A minibinder against Vibrio ribosome-associated inhibitor A

The surface our binder covers is a mostly helical face of ribosome-associated inhibitor A from Vibrio, where a tryptophan and a tyrosine lie among many charged and polar side chains.

Here is the target: MKLNITGKNIDVTSAIRNHIESKFKKLEKWQVDLISCQATFSEEPNKQKKFEASIRVPKGQLTASAVHEDLYVAINEVEQKLGRQLNKYSHKHEAKRGVTPIPLEEE

And here is the starting binder, 83 residues long: NRVRAEGEEKLKKIEPDLSPATIKVIEDDIDEVAAEAEEAAAAAGPGYPEAIKEIYERNIELLDYLIDSNVDVDKAIKAERAS

Co-folded model of the target and the binder:
């Protein structure tokens, strides 16, 4: 997965970059082809940090954002939102199979 | 609900090591994922036991992932504050 991280008014330290990379590597567990990821980190008013990410997948794009005083919390919230979307995306094909014509068959 | 039971069991084992804010987020995730699983299972109907099983397994997998994710951030914050 190609991961591009941009900090608008905040320096993206190696610690922050490593954390983001580690969290987004865990998204690979859903076994969806993560073609590319664009992540943006910016500072909002009142000591708030905004983290936003978009992931390109086959036949779609998944996007999430979060704002929190703690950057690590914001990153975590975005990763969770994308994980929820990836879970639904990865099981989309299984749901079709599970709905399709089982009533006619004994198994 | 099996999703809720699995999530609460996992949280109970790790709860003493977590901040109150992290515990709250995990509890909210348990409630949300369990409710979504129950709704999906009801929509699938009792005539589709393999679909129902897959729905619960999928959501247990998701909830396990979300809990681990929250534990990771809790540890990262504590490690940063310690240094």
């Amino acid at each position: 997965m190609k991961l591009n991280i941009t900090g608008k008014n905040i320096d993206v330290t190696s610690a922050i970059r490593n954390h983001i990379e580690s969290k987004f590597k865990k998204l690979e567990k859903w076994q969806v082809d993560l073609i590319s990821c664009q992540a943006t980190f910016s500072e909002e008013p009142n000591k708030q940090k905004k983290f936003e990410a978009s992931i390109r997948v086959p036949k779609g794009q998944l996007t999430a954002s979060a704002v929190h005083e703690d950057l690590y919390v914001a990153i975590n919230e975005v990763e969770q939102k994308l994980g929820r979307q990836l879970n639904k995306y990865s099981h989309k094909h299984e749901a079709k199979r599970g709905v399709t014509p089982i009533p006619l068959e004994e198994e | 609900n099996r999703v809720r039971a699995e999530g609460e069991e996992k949280l109970k084992k790790i709860e003493p090591d977590l901040s109150p804010a992290t515990i709250k987020v995990i509890e909210d995730d348990i409630d949300e994922v369990a409710a979504e699983a129950e709704e999906a299972a009801a929509a699938a109907g009792p005539g589709y036991p393999e679909a129902i099983k897959e729905i619960y397994e999928r959501n247990i997998e998701l909830l396990d992932y979300l809990i681990d994710s929250n534990v990771d951030v809790d540890k990262a914050i504590k490690a940063e504050r310690a240094s």

The binder lays its third helix along this face, with some help from its second. Every structure and binding effect I describe is a computed prediction, not an experimental finding. Each variant is built on the best design so far, which I call the incumbent, and only an improvement is carried forward. Mutations are always in the binder.

We begin with I77->V, late in the third helix, where isoleucine rests against the target's D70 and V73. Predicted binding after this mutation is unchanged. Valine only grazes target D70 and Y72, while binder E80 gains a hydrogen bond to that tyrosine, perhaps offsetting the lost packing.

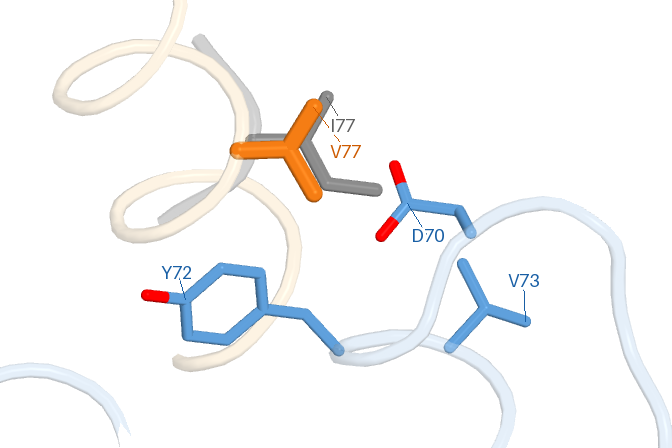
I77->V beside target D70, Y72 and V73, with the old side chain gray, the new one orange and target residues blue. The close-ups each come from a single predicted structure, whose polar contacts are dashed; the description keeps to bonds found in a majority of the models.

Next come E9->A, D29->Q and Y65->F, one in each helix. E9 is off the interface, D29 forms a salt bridge with target R84, and Y65 lies against target K26, K29 and W30 while hydrogen bonding to E79. This variant is predicted to outperform the incumbent, and replaces it. Q29 now hydrogen bonds to target Q80, and F65 settles among target L27, K29, W30, E79 and G83. Losing the hydroxyl may let the ring sit deeper in a nonpolar patch, though I cannot credit any one mutation.

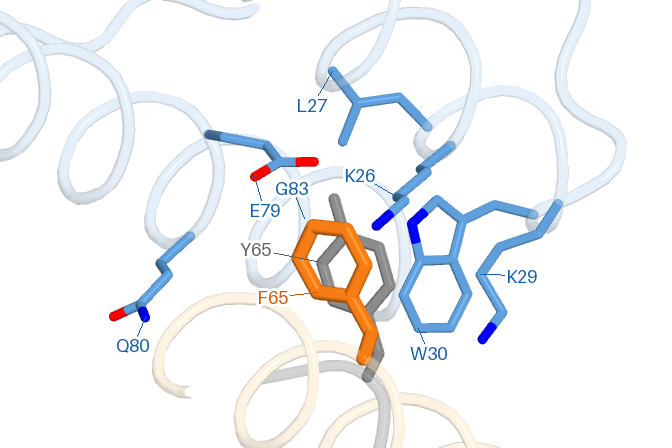
Y65->F among target K26, L27, K29, W30, E79 and G83.

Now take E61->L, F65->I and E80->D. E61 touches target W30, as does the F65 ring, and E80 sits near the like charge of target D70. The prediction is worse binding. L61 reaches target K29 and W30, but I65 keeps only W30 and E79, and D80 has no lasting partner. A branched side chain probably covers this patch less well than a flat ring.

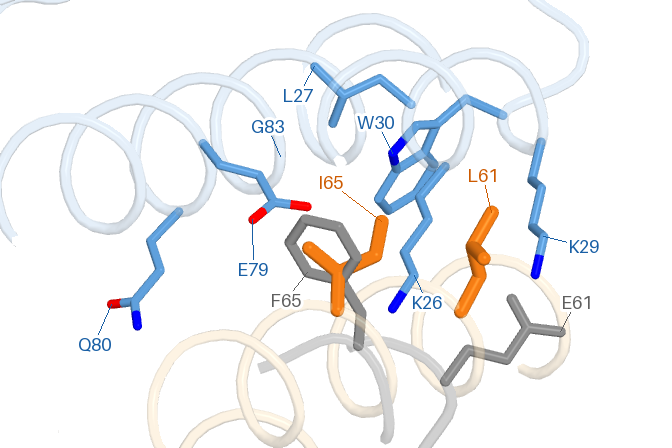
F65->I and E61->L near target L27, K29, W30 and E79.

Consider L62->N, D72->S and E80->M. L62 lies against target W30, R84 and N87, D72 pairs with target K23 and K26, and E80 is still near target D70. Computed binding is greatly weakened relative to the incumbent. No reliable bound arrangement emerges, so I can only suspect the cost of removing a hydrophobic contact and salt bridges together.

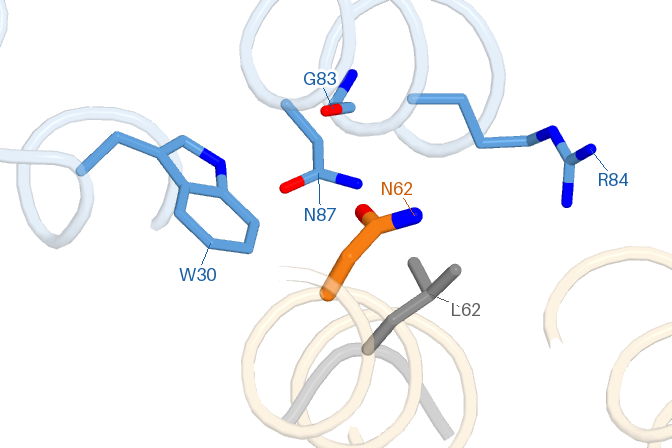
L62->N beside target W30, G83, R84 and N87.

P49->S changes a proline at the start of the third helix that has no stable contact with the target. With serine in place, the binder is predicted to match the incumbent. Serine finds no partner either, and proline stays.

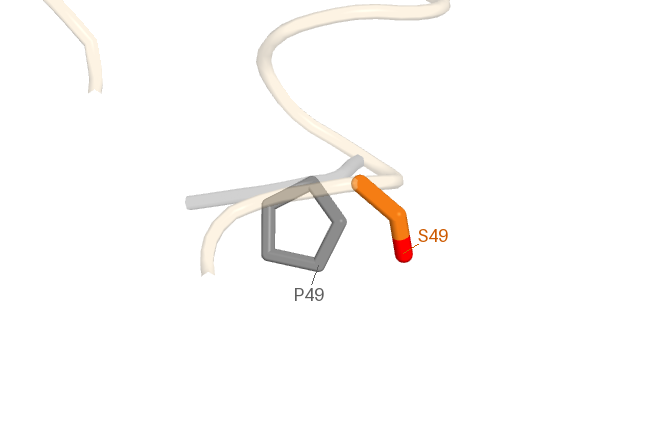
P49->S, with the old binder laid onto the new pose and no target residue close enough to draw.

I14->L changes a first-helix residue, also off the interface. Affinity is expected to stay put. Leucine likewise leaves the target alone, and the helix presumably accepts either hydrophobic side chain.

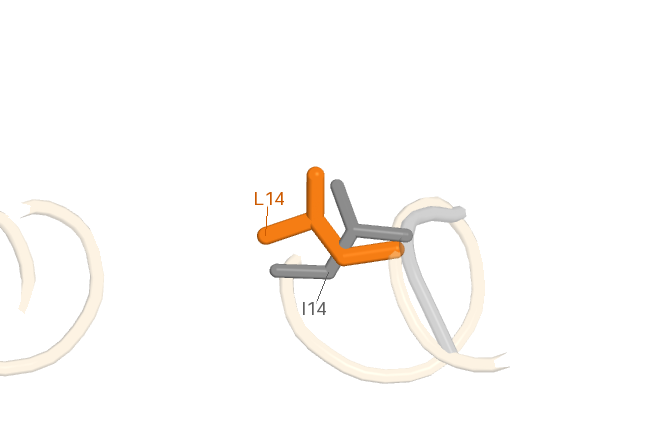
I14->L, with the old binder overlaid on the new pose and no target residue in range.

With V73->S we return to the third helix, where the binder's valine touches target Y72, N76 and the target's own V73. Predicted binding improves, giving us a new incumbent. Serine touches only target N76, but binder A76 now reaches target H19, binder I77 meets target Y72, and binder E61 hydrogen bonds to target H91. A salt bridge to target K23 is lost. My reading is that a smaller side chain lets the helix settle more favorably.

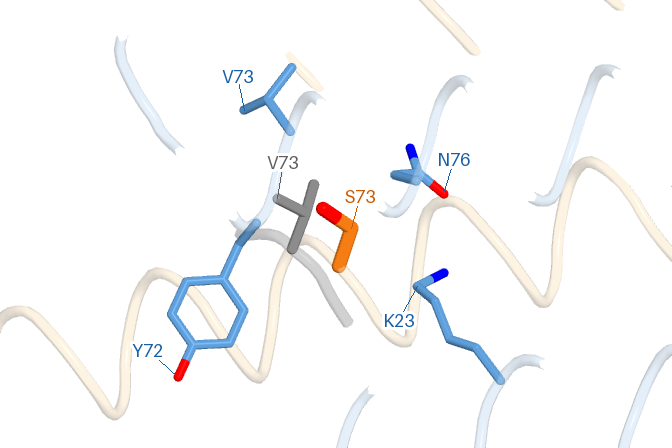
Binder V73->S facing target K23, Y72, V73 and N76.

Next we combine Y48->W, E61->R, F65->S and I77->M. Y48 is in a loop and currently has no steady partner, E61 touches target W30 and H91, F65 fills the patch by W30, and I77 rests on target Y72. This binder is predicted to fall far short of the incumbent. It cannot be placed on the target with confidence. Losing the ring is a plausible cause, although three other mutations come with it.

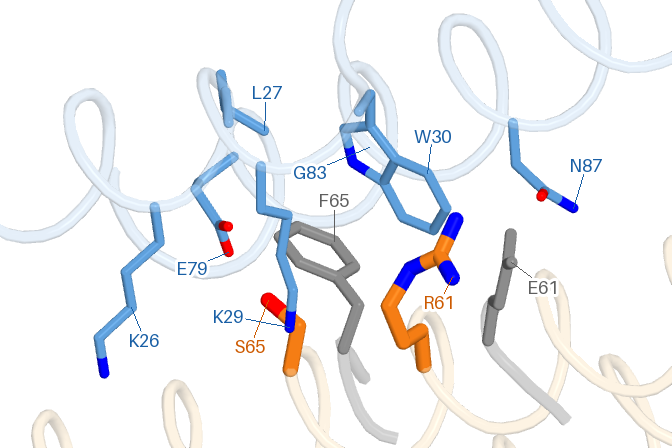
F65->S and E61->R near target K29, W30, E79 and N87.

Then come V25->S, A35->G, E61->G and E80->D. The first two positions, in the second helix, make no lasting target contact. E61 touches target W30 and H91, and E80 now leans on target Y72. The prediction is better binding, and all four are carried forward. G61 makes a backbone hydrogen bond to target K29, D80 keeps the tyrosine contact, and binder F65 adds target K26, though a salt bridge to target K29 and a hydrogen bond to target N87 go. Removing the side chain at 61 may give the ring room, but that mutation is not tested alone.

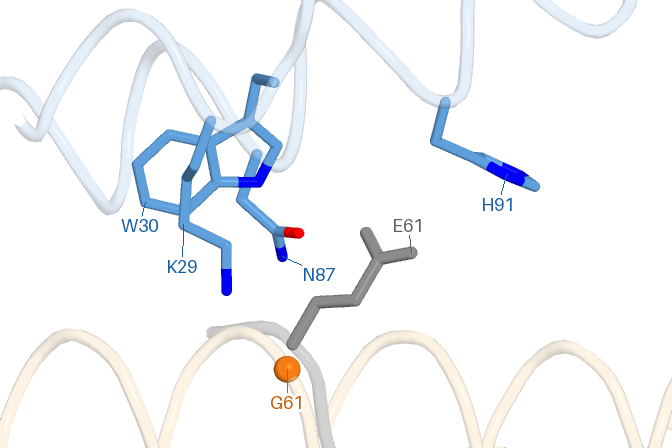
E61->G beside target K29, W30, N87 and H91.

Now consider Q29->T, F65->H and S69->E. Q29 hydrogen bonds to target Q80, F65 occupies its patch, and S69 hydrogen bonds to target K23 and E79. Modelled binding is weakened relative to the incumbent. T29 only brushes the target, and H65 bonds to target E79 but loses L27 and G83. E69 gains salt bridges to target K23 and K26, yet sits beside the negative E79. Repulsion and poorer packing may outweigh the new charge pairs.

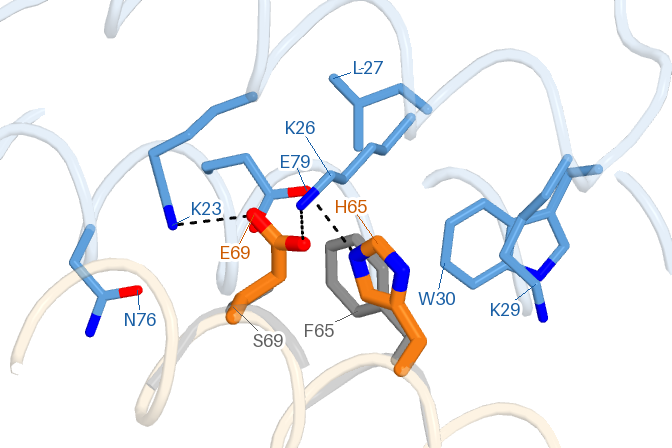
F65->H and S69->E among target K23, K26, W30 and E79.

Our next variant carries R58->Y, G61->E, F65->Y and S73->N. R58 touches target N87 and hydrogen bonds to H91, G61 bonds to target K29, F65 reaches in to target L27, and S73 touches target N76. With these in place, the binder is predicted to underperform the incumbent by a wide margin. Y58 keeps only packing against target H91, E61 regains its earlier partners, and Y65 bonds to target E79 but loses L27. N73 still touches target N76. Undoing two accepted mutations may contribute, but the blame cannot be divided.

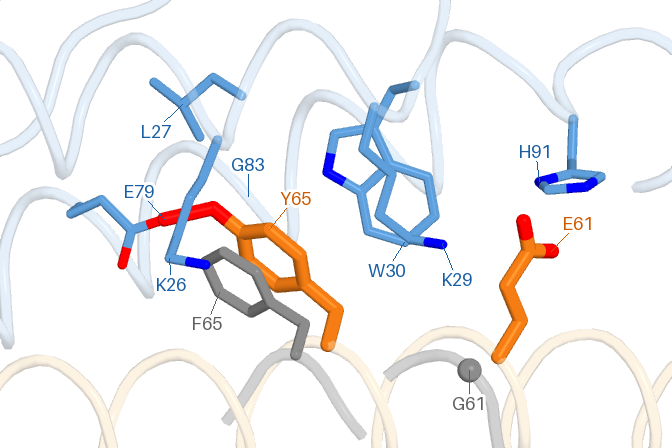
F65->Y and G61->E near target L27, K29, W30, E79 and H91.

F65->V comes alone, replacing the ring that touches target K26, L27, K29, W30, E79 and G83. Affinity is expected to drop sharply. Valine retains only target K29 and W30, and binder L66 and S69 each lose a contact with target Q80. Being hydrophobic is apparently not enough here without the ring's reach.

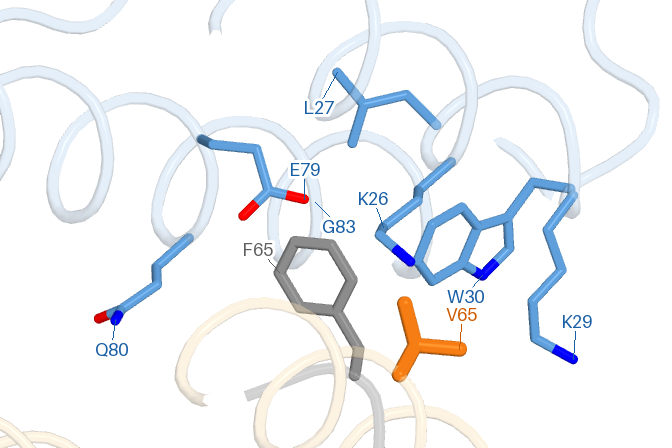
F65->V among target K26, L27, K29, W30, E79 and G83.

Take R58->L, G61->Q and I77->N. R58 engages target N87 and H91, G61 bonds to target K29, and I77 rests on target Y72. Predicted binding after these mutations is much reduced. Q61 bonds to the backbone of target K29 and touches W30, but L58 merely lies against target H91, and N77 leaves the tyrosine to graze target D70. Binder N70 also loses its hydrogen bonds, suggesting a looser fit along the helix.

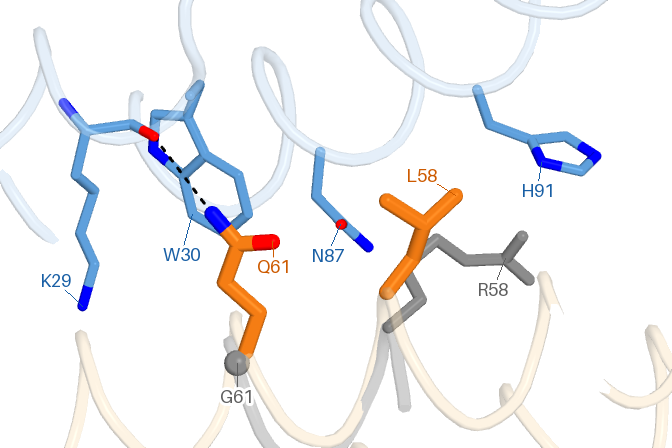
R58->L and G61->Q beside target K29, W30, N87 and H91.

We turn to G61->L, D64->S and N70->V. G61 has its bond to target K29, D64 has no steady partner, and N70 hydrogen bonds to target N76 and Q80. This variant is modelled as binding far less well than the incumbent. L61 touches target K29 and W30, while S64 and V70 make only glancing contact. Valine's side chain cannot hydrogen bond to the two target amides, which may explain part of the loss.

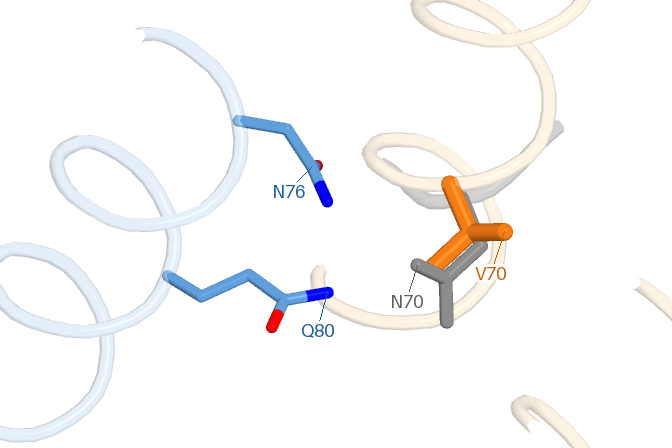
N70->V facing target N76 and Q80.

Now we have R58->W, N70->Y and A76->T. R58 meets target N87 and H91, N70 bonds to the two amides, and A76 nestles against target H19 and Y72. The prediction is far worse binding. W58 spreads over target S90, H91 and E94, Y70 lies against target Q80, and T76 loses target H19. Added bulk seems a poor substitute for the hydrogen bonds given up.

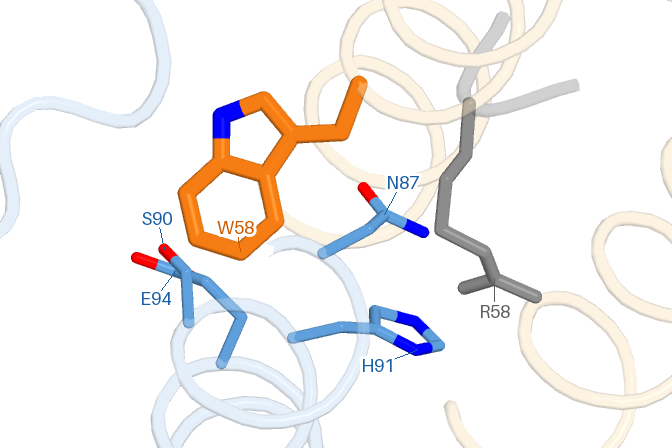
R58->W near target N87, S90, H91 and E94.

Another variant combines E32->Y, L62->T, F65->Y and N70->W. E32 forms a salt bridge with target R84, L62 touches target R84 and N87, F65 fills its patch, and N70 holds the amides. Computed binding is greatly weakened relative to the incumbent. Y32 touches target R84 without pairing charges, T62 hydrogen bonds to target N87, and Y65 bonds to target E79 but loses G83. W70 packs broadly and still bonds to target Q80, but no longer to N76. The lost polar pairings may matter, though the contacts single out no cause.

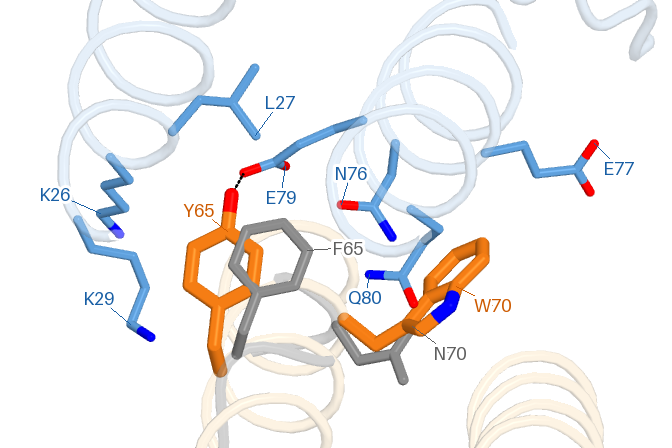
F65->Y and N70->W among target K26, L27, N76, E79 and Q80.

Consider S73->N by itself, where serine touches only target N76. With asparagine in place, the binder is predicted to trail the incumbent badly. N73 touches target Y72 as well as N76, binder E36 gains a salt bridge to target R84, and binder S69 loses its packing against target Q80. These shifts hardly explain so large a drop, but like valine, asparagine may be too big for the helix to seat well.

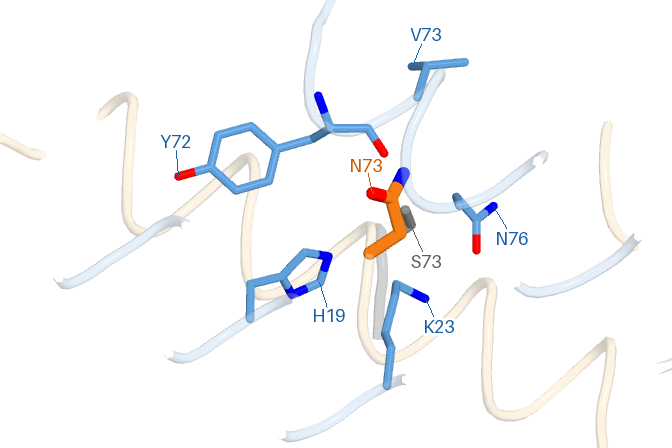
S73->N facing target H19, K23, Y72, V73 and N76.

The best design overall therefore carries E9->A, V25->S, D29->Q, A35->G, E61->G, Y65->F, V73->S and E80->D. It is predicted to bind far better than the start, with a confidently modelled interface.

Its sequence is: NRVRAEGEAKLKKIEPDLSPATIKSIEDQIDEVAGEAEEAAAAAGPGYPEAIKEIYERNIGLLDFLIDSNVDSDKAIKADRAS

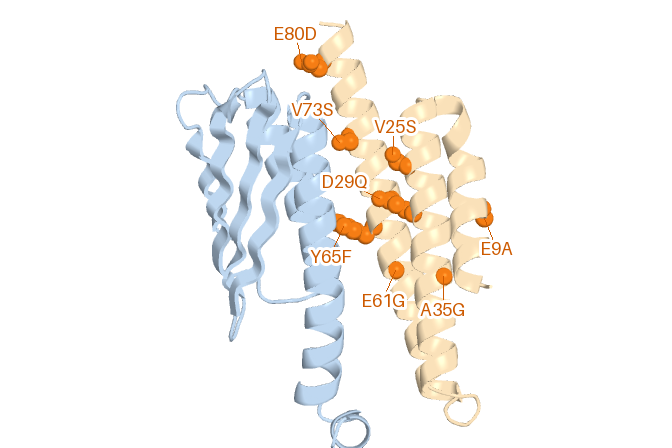
The whole final complex, with the target pale blue, the binder pale orange and side chains that differ from the start as orange spheres.

So what does this target want? The predictions favor a helix with phenylalanine at 65, covering the patch around target L27 and W30, and a small serine at 73, opposite target N76. Single mutations support both choices. With less certainty, because the evidence comes from combinations, they favor glycine at 61, leucine at 62, arginine at 58 for target H91, and amides at 29 and 70 for target Q80 and N76. In the best design, binder S69 also hydrogen bonds to target K23 and E79, while binder E32 and D72 pair with target R84 and K26 respectively. The predictions argue against a small or polar residue at 65, a larger one at 73, and, more tentatively, an acid at 69 or trading the polar side chains at 58 and 70 for hydrophobic bulk.